# Tuning a nanobody against a WGR domain-containing protein

The target is a WGR domain-containing protein from Anaerolineaceae.

Target sequence: MHLPGERLCYNLSMLMIKFVPEQKMARFYEVHVQSTLLDSHAVVCTWGSIKNGYHRVRMIKTQSIDEAEKIAKRIIQKKTKKGYAEMGP

Starting nanobody, numbered sequentially along the chain: QVQLQESGGGLVQSGGSLRLSCAASRNILSFLLMGWYRQAPGNQRELVASIFRNGVTVYVDSVKGRFTISRDIAENTVYLQMNSLNPEDTAVYYCKGEEPTLGGSESYWGKGTQVTVSS

Predicted complex (target, then binder):
């Protein structure tokens, strides 16, 4: 069953980048909504430094894809306010 | 086991071009990002260019406009086209893949390919 505003079965994914020229650093933050077997849903956050490729991962399990999307959008808004720019293809 | 194998390095005169390839033993879209790094003697390994699985590319300033990172998903290969080479580009070039896992990340490195630019 598709939710209102159907997305053609694609999961929400957003890559964000913040460049800090004075420190010669670029940081990234990717938020990805995924569904696993048995109707598990989660927000997967991955962030780190582009220059040395170092990164960390966090998973937030949710009860529904709607809940996951709401959390993901909130995270994107918070990161955008902190100077991250959304980077689409 | 993930294996990355670079090829395409060699000796080239200043102003010349080379194309590096990095063949992966698995689907390259399983990596969050892949990239090219280089290390000259006596220096730390440094980023050259990255490509995220969504297709976004990032370059360090010293190679912008001269180098292009690209990929062929069907062949599980990432490329680095290097144009207008100068002697400061001389280094061993390494391919890297970053795979996200719940316990953190897994980094995979190739063995490197030598690029030498003569004046």
């Amino acid at each position: 069953m598709h939710l209102p505003g159907e997305r053609l079965c694609y999961n929400l994914s957003m890559l964000m980048i913040k460049f800090v020229p004075e420190q010669k650093m670029a940081r990234f933050y990717e938020v990805h909504v995924q569904s696993t077997l048995l109707d598990s849903h989660a927000v997967v956050c991955t962030w780190g430094s582009i220059k040395n490729g170092y990164h960390r991962v966090r998973m937030i399990k949710t009860q529904s894809i709607d809940e996951a999307e709401k959390i993901a959008k909130r995270i994107i808004q918070k990161k955008t306010k902190k100077g991250y720019a959304e980077m689409g293809p | 086991q993930v294996q990355l194998q670079e090829s395409g390095g060699g000796l080239v005169q200043s102003g010349g071009s080379l194309r590096l390839s990095c063949a992966a033993s698995r689907n390259i879209l399983s990596f969050l990002l892949m990239g090219w790094y280089r290390q000259a003697p006596g220096n730390q390994r440094e980023l050259v260019a990255s490509i995220f699985r969504n297709g976004v590319t990032v370059y360090v300033d010293s190679v912008k406009g001269r180098f292009t990172i690209s990929r062929d998903i069907a062949e599980n290969t990432v490329y680095l086209q290097m144009n207008s080479l100068n002697p400061e580009d001389t280094a061993v070039y390494y391919c890297k893949g970053e795979e996200p896992t719940l316990g953190g990340s897994e980094s995979y490195w190739g063995k490197g390919t030598q690029v030498t630019v003569s004046s």

Every structure and outcome here reflects a computer model's prediction rather than an experiment.

## The contacts of CDR2 and CDR3

The first candidate mutates the nanobody's leucine 102 to tyrosine, which is predicted to be damaging. Leu102, in CDR3, packs against the target's Met59. With tyrosine there, the model cannot place the nanobody reliably, perhaps because the larger ring is hard to accommodate in this version of the loop. The starting design remains the parent sequence, the one from which candidates are made and against which they are judged.

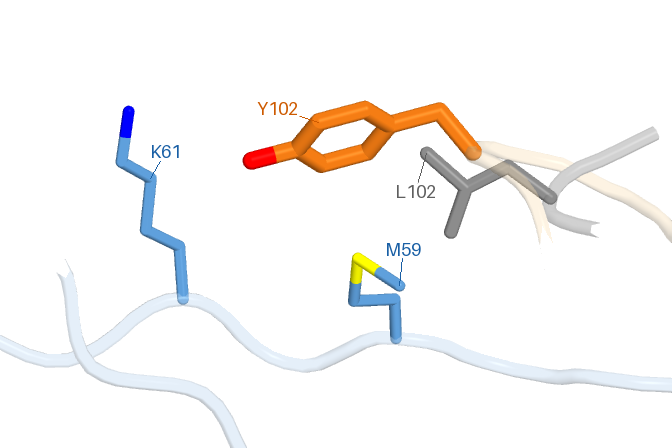
Leucine 102 to tyrosine beside target Met59 and Lys61, with the old side chain gray, the new one orange and target residues blue. Each close-up shows one of several predicted models, with close polar atoms joined by dashes; the text counts only contacts that most of the models share.

Changing phenylalanine 52 to valine is predicted to diminish binding. This CDR2 ring lies against the target's Leu15, Phe28 and Ile50, a hydrophobic patch. Valine is also nonpolar but probably too short to span it, and no dependable pose emerges.

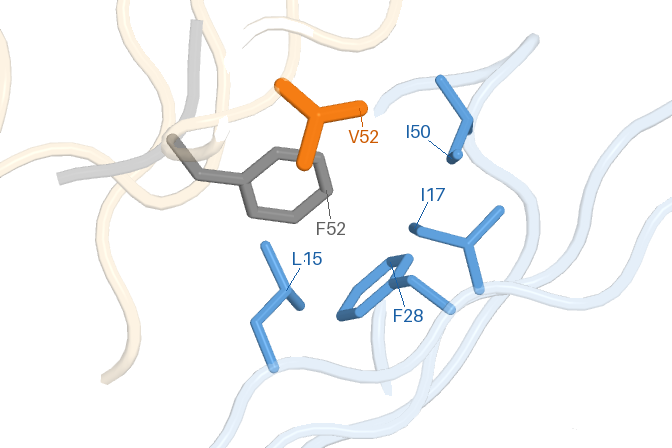
Phenylalanine 52 to valine, with target Leu15, Ile17, Phe28 and Ile50.

With asparagine 54 mutated to tyrosine, the nanobody is less likely to bind, by the model. Asn54 in CDR2 hydrogen-bonds to the backbone of the target's Met87. The mutant's placement is uncertain, plausibly because a long aromatic side chain cannot reproduce the compact amide's bond.

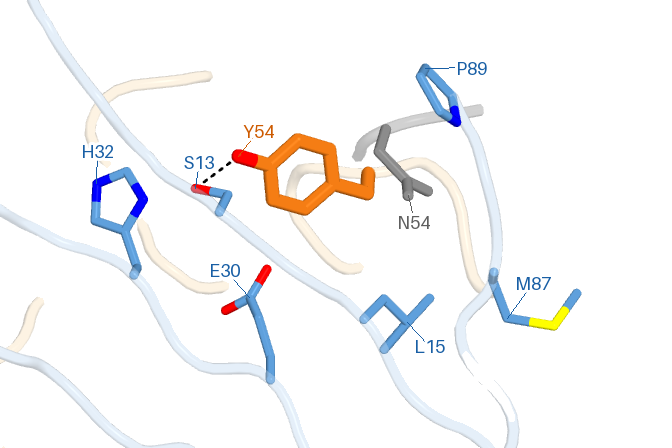
Asparagine 54 to tyrosine, with target Ser13, Leu15, Glu30, His32, Met87 and Pro89.

The next candidate combines phenylalanine 52 to glutamate with lysine 96 to histidine, and is predicted to be damaging. It puts a charge where the ring meets the hydrophobic patch, and shortens a CDR3 side chain that hydrogen-bonds to the backbone of the target's Asn52. Either mutation could explain why the model no longer settles on a complex.

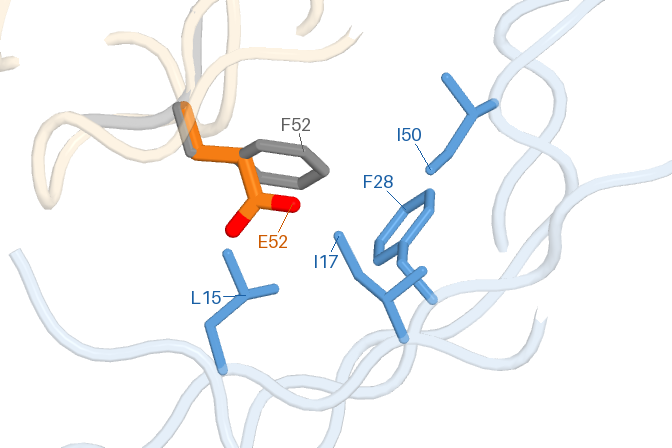
Phenylalanine 52 to glutamate, laid onto the parent's pose, with target Leu15, Ile17, Phe28 and Ile50.

Mutating glycine 104 to serine is predicted to be tolerated, with no clear gain. This CDR3 position grazes the target's Val57 as glycine and its His55 as serine. The nanobody's Leu32 trades target Glu30 for His55, while its Leu102 trades Met59 for Val57. These exchanges seem to cancel out, and the parent sequence keeps glycine.

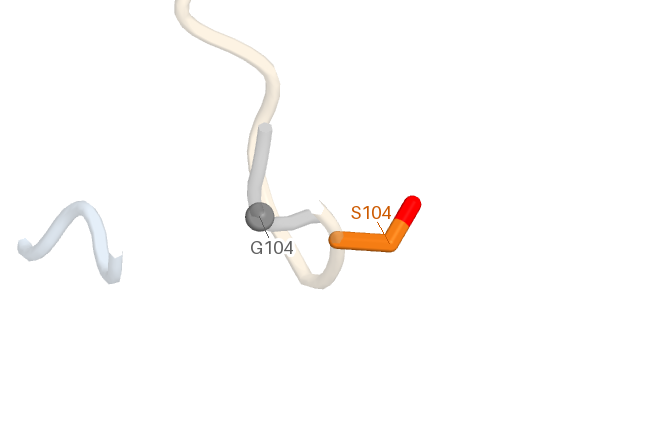
Glycine 104 to serine, with no target residue close enough to be drawn.

Phenylalanine 52 to methionine leaves the nanobody less likely to bind, in the model's view. Methionine is large and hydrophobic, yet the ring's packing on the target's Leu15, Phe28 and Ile50 gives way to an unresolved pose. The patch appears to need a particular shape as well as nonpolar bulk.

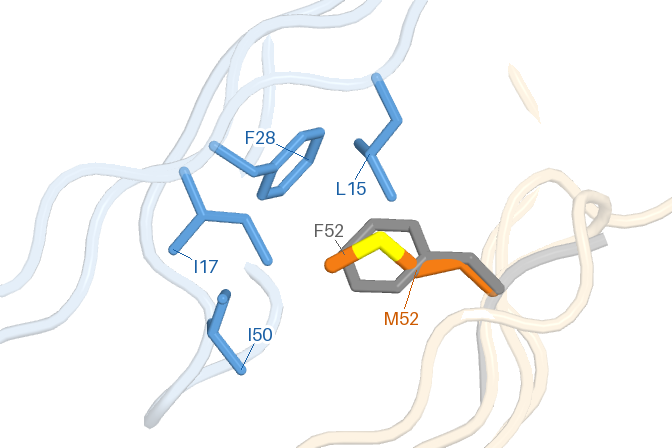
Phenylalanine 52 to methionine, laid onto the parent's pose, with target Leu15, Ile17, Phe28 and Ile50.

## The target's strands around His55 and Phe28

Mutating glutamate 98 to isoleucine is predicted to boost binding. Glu98, in CDR3, packs on the target's Gly53 and His55 and hydrogen-bonds to the histidine. Isoleucine retains only the His55 packing, but the nanobody's Phe52 now reaches target Ile17 and its Lys96 packs against target Gly53. A partly buried carboxylate must shed water, so its hydrogen bond may be worth less than a nonpolar contact with the histidine ring. Ile98 joins the parent sequence.

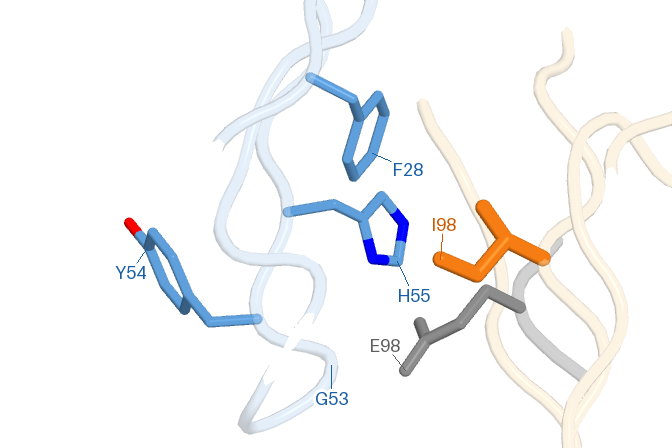
Glutamate 98 to isoleucine, with target Phe28, Gly53, Tyr54 and His55.

Together, phenylalanine 52 to aspartate and glycine 103 to arginine are predicted to be severely damaging. In the parent sequence, Phe52 covers the target's Leu15, Ile17, Phe28 and Ile50, while Gly103 in CDR3 only brushes its Met59. The candidate has no credible docked arrangement. Aspartate is a poor chemical match for the patch, and arginine may crowd the loop, but their effects cannot be separated.

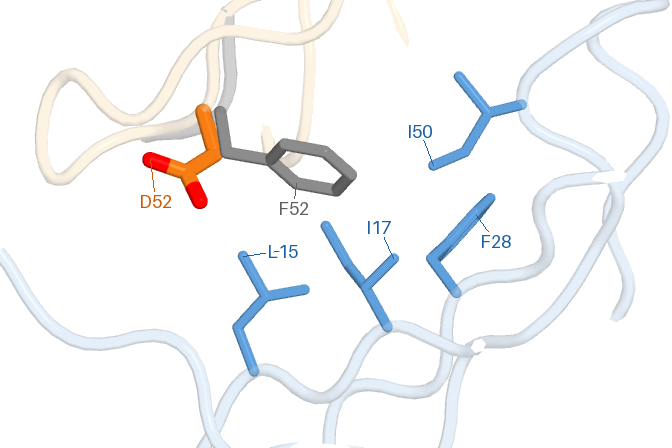
Phenylalanine 52 to aspartate, laid onto the parent's pose, with target Leu15, Ile17, Phe28 and Ile50.

Pairing serine 50 to threonine with arginine 53 to lysine, both in CDR2, leaves predicted binding about the same. Threonine, with its extra methyl group, packs against the target's Ile50, which serine only skims. Lysine loses arginine's salt bridge to target Glu30 and finds no lasting partner. A gain may be offsetting a loss, and neither mutation is kept.

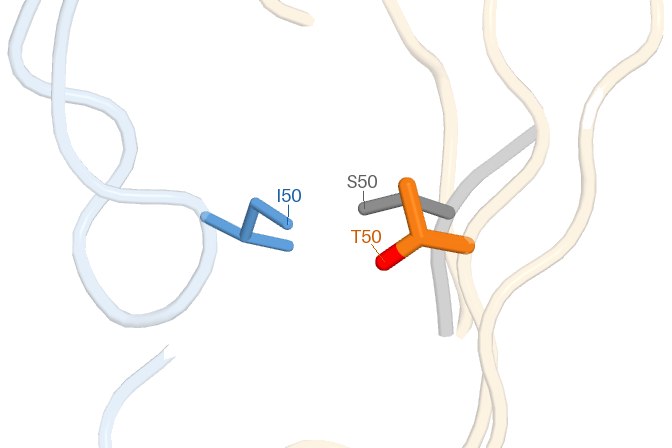
Serine 50 to threonine, with target Ile50.

A candidate carrying phenylalanine 52 to tyrosine and isoleucine 98 to asparagine is far less likely to bind, by the model. Both mutations add polarity to nonpolar contacts: a hydroxyl at the target's hydrophobic patch and an amide at its His55. Either could be why the model cannot dock this nanobody with confidence.

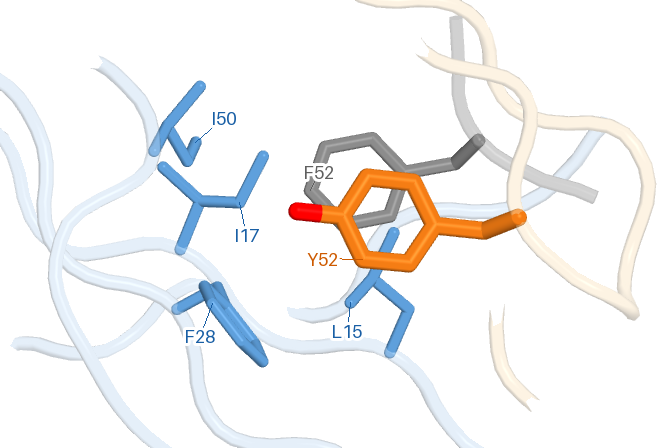
Phenylalanine 52 to tyrosine, with target Leu15, Ile17, Phe28 and Ile50.

Mutating leucine 32 to histidine along with proline 100 to histidine is predicted to diminish binding. Leu32 in CDR1 rests on the target's Glu30 and Thr46, and Pro100 in CDR3 lightly meets that same threonine. The pose becomes doubtful, possibly because the polar rings fit poorly there or because the loop loses proline's rigidity.

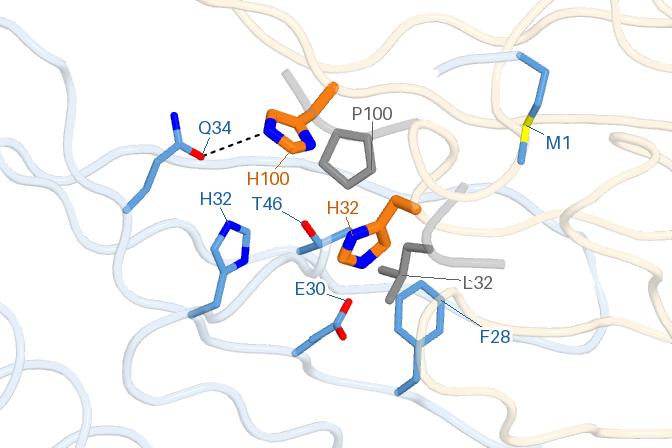
Leucine 32 to histidine and proline 100 to histidine, with target Met1, Phe28, Glu30, His32, Gln34 and Thr46.

Leucine 33 to tryptophan is predicted to be damaging. Leu33 in CDR1 packs against the target's Phe28, as the nanobody's Phe52 does. The mutant yields no trustworthy complex, which suggests that this shared space is too tight for an indole.

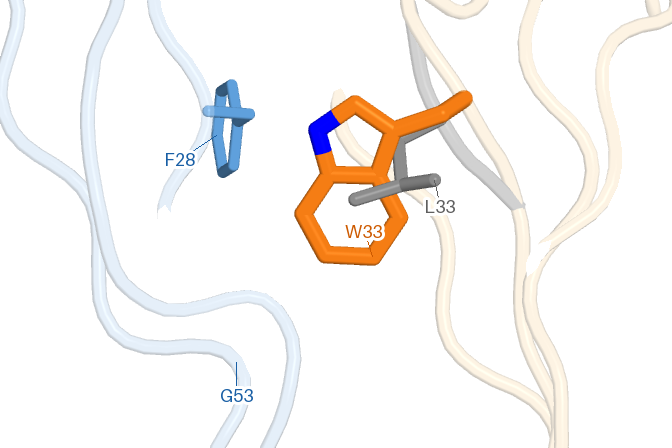
Leucine 33 to tryptophan, laid onto the parent's pose, with target Phe28 and Gly53.

Combining phenylalanine 52 to tyrosine with leucine 102 to glutamine is predicted to diminish binding sharply. The parent's packing on the target's hydrophobic patch and Met59 is replaced by an uncertain placement. Both candidates with Tyr52 fare very poorly, casting suspicion on its hydroxyl, though each carries a second mutation.

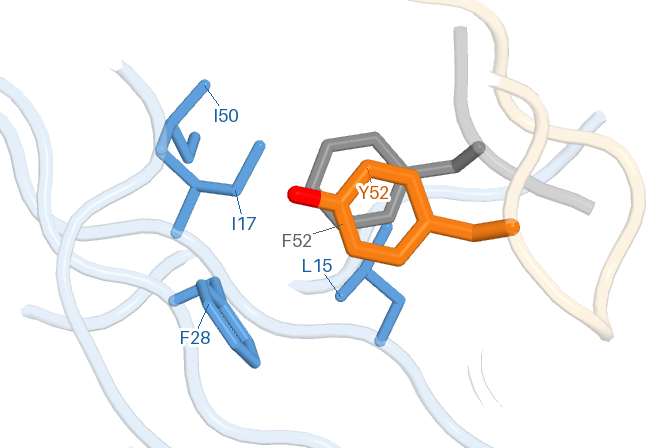
Phenylalanine 52 to tyrosine, with target Leu15, Ile17, Phe28 and Ile50.

## CDR2 beside the target's Leu15 and Met87

Valine 56 to phenylalanine, together with glutamate 99 to aspartate, is predicted to be advantageous. Val56 in CDR2 packs on the target's Leu15, Met87 and Gly88, whereas phenylalanine packs on Leu15, Ile17 and Met87, extending into the hydrophobic patch. Position 99 in CDR3 makes no persistent target contact in either form, although neighboring Pro100 gains packing on target Val57. The new ring is an appealing explanation, but aspartate could also help by reshaping the loop. Both mutations enter the parent sequence.

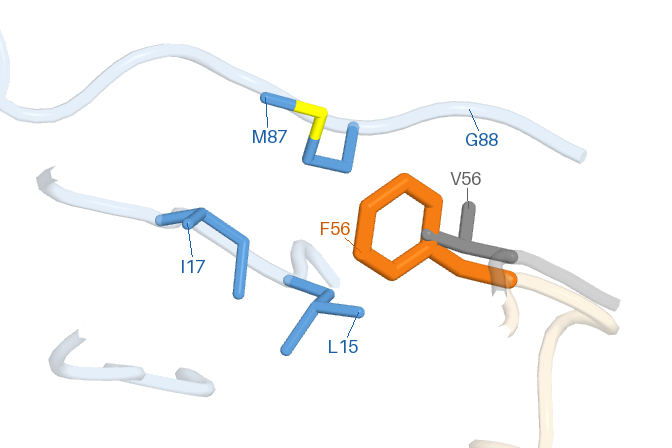
Valine 56 to phenylalanine, with target Leu15, Ile17, Met87 and Gly88.

## The rim of the interface

With serine 107 mutated to glutamate, the nanobody is less likely to bind, by the model. Ser107, late in CDR3, skims the target's Gly53 and His55, and glutamate skims only His55. The nanobody's Leu102 gains packing on target Met59, so the contacts offer no clear reason for the decline.

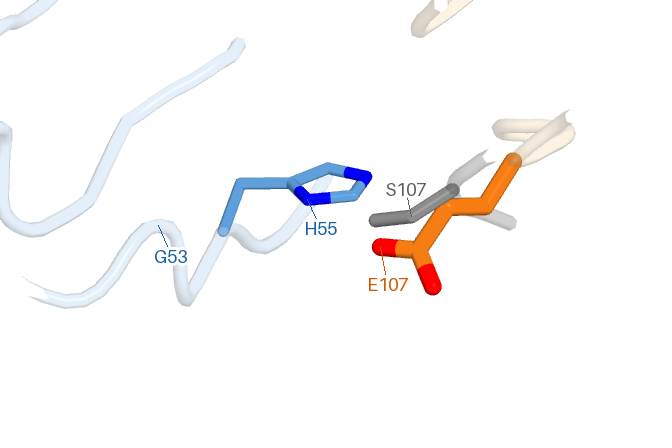
Serine 107 to glutamate, with target Gly53 and His55.

Leucine 102 to tyrosine, made in the current parent sequence, is predicted to boost binding. Both side chains make only glancing contact with the target's Met59, which does not explain the gain. The same mutation is predicted to be damaging in the starting design, where leucine packs on Met59, so the intervening mutations may have changed how the loop sits. Tyr102 is carried forward.

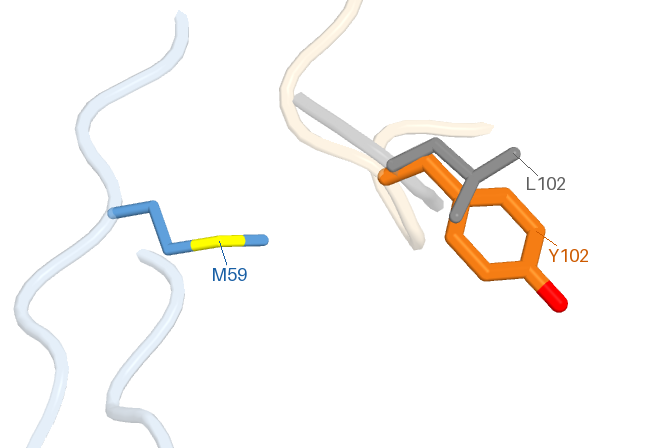
Leucine 102 to tyrosine, with target Met59.

Serine 107 to glutamate, now alongside Tyr102, is predicted to be damaging. Glutamate packs against the target's His55, where serine only brushes Gly53 and His55. The cost of moving a charge out of water may outweigh the closer contact.

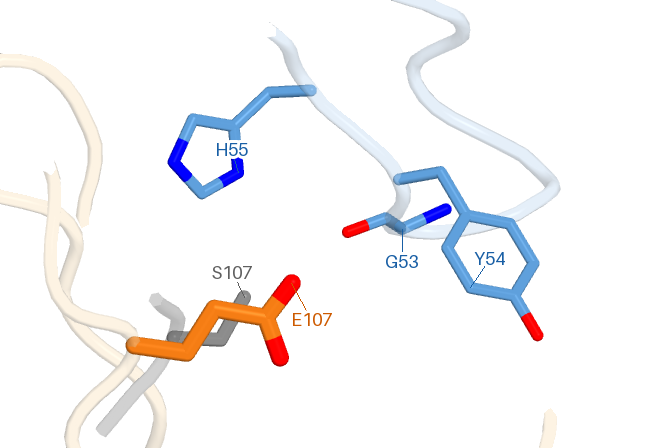
Serine 107 to glutamate, with target Gly53, Tyr54 and His55.

Mutating glutamate 106 to asparagine is predicted to diminish binding. Either CDR3 residue only grazes the target's His55, but neighboring Ser105 loses its backbone hydrogen bond to that histidine. Glu106 may therefore help to hold the loop in position.

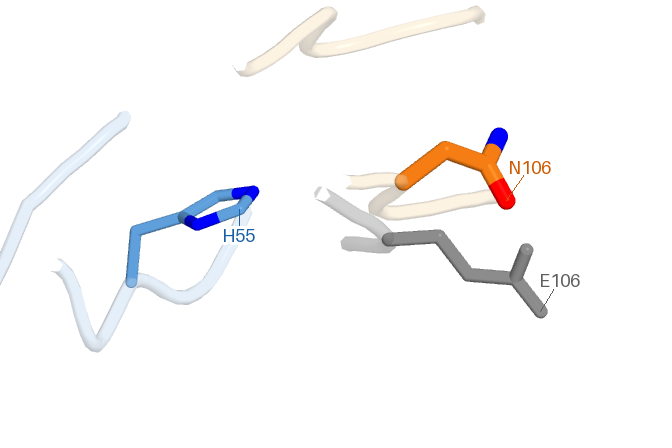
Glutamate 106 to asparagine, with target His55.

Combining leucine 29 to serine with serine 107 to glutamate makes the nanobody more likely to bind, by the model. Position 29 in CDR1 has no stable target contact before or after. Glu107 lightly touches the target's Tyr54 as well as the Gly53 and His55 that serine meets, and the nanobody's Arg53 gains packing on target His32. Glu107 alone is predicted to be damaging in this same parent, so Ser29 appears to make the difference, either by itself or in concert with it. The contacts do not show how. Both mutations are kept.

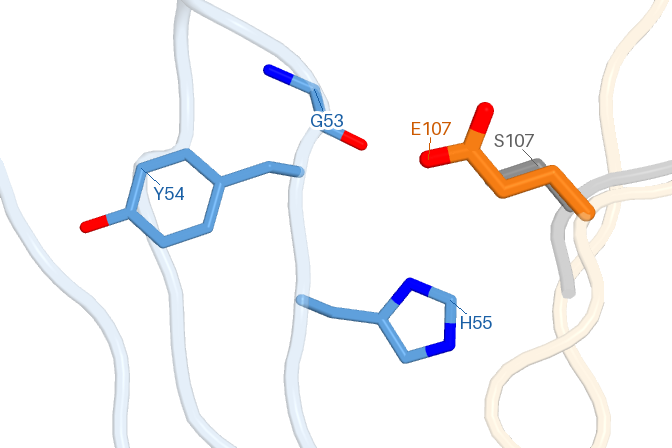
Serine 107 to glutamate, with target Gly53, Tyr54 and His55.

## The whole interface

This last candidate is the best overall, carrying Ser29, Phe56, Ile98, Asp99, Tyr102 and Glu107. The model is confident of its interface and rates it far more likely to bind than the starting design.

Final nanobody: QVQLQESGGGLVQSGGSLRLSCAASRNISSFLLMGWYRQAPGNQRELVASIFRNGFTVYVDSVKGRFTISRDIAENTVYLQMNSLNPEDTAVYYCKGIDPTYGGSEEYWGKGTQVTVSS

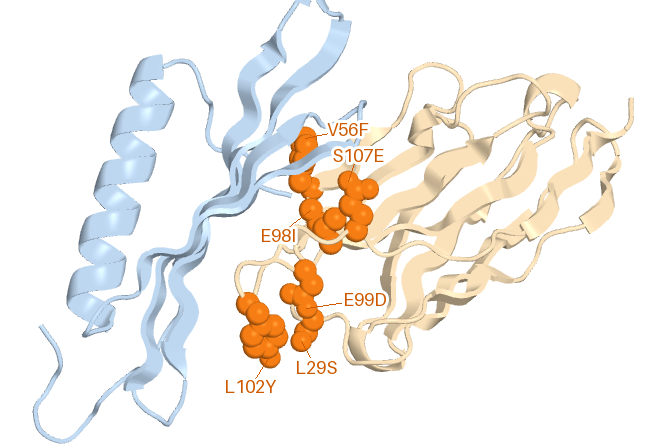
The final complex, with the target pale blue, the nanobody pale orange and side chains that differ from the start as orange spheres.

The predictions favor aromatic cover for the target's hydrophobic patch. In the final design, the nanobody's Phe52 lies on target Leu15 and Phe28, and its Phe56 on Leu15, Ile17, Met87 and Gly88. Its Leu47 and Val58 pack on target Ile50, and its Leu32 on Glu30 and Thr46. In CDR3, nonpolar isoleucine is favored at 98, against target His55, while Pro100 rests on target Val44 and Val57.

Polar contacts surround this packing. The nanobody's Arg53 forms a salt bridge with target Glu30, though a candidate without it is predicted to be tolerated. Its Asn54 and Lys96 hydrogen-bond to the target backbone at Met87 and Gly53, respectively, and the backbones of its Thr101 and Ser105 bond to target Gln34 and His55.

The predictions argue against replacing Phe52, against bulky aromatics at nanobody positions 33 and 54, and against exchanging Glu106 for asparagine. Tyr102 and Glu107 are favored only in certain backgrounds, so mutations at the rim are best judged afresh whenever the parent sequence changes.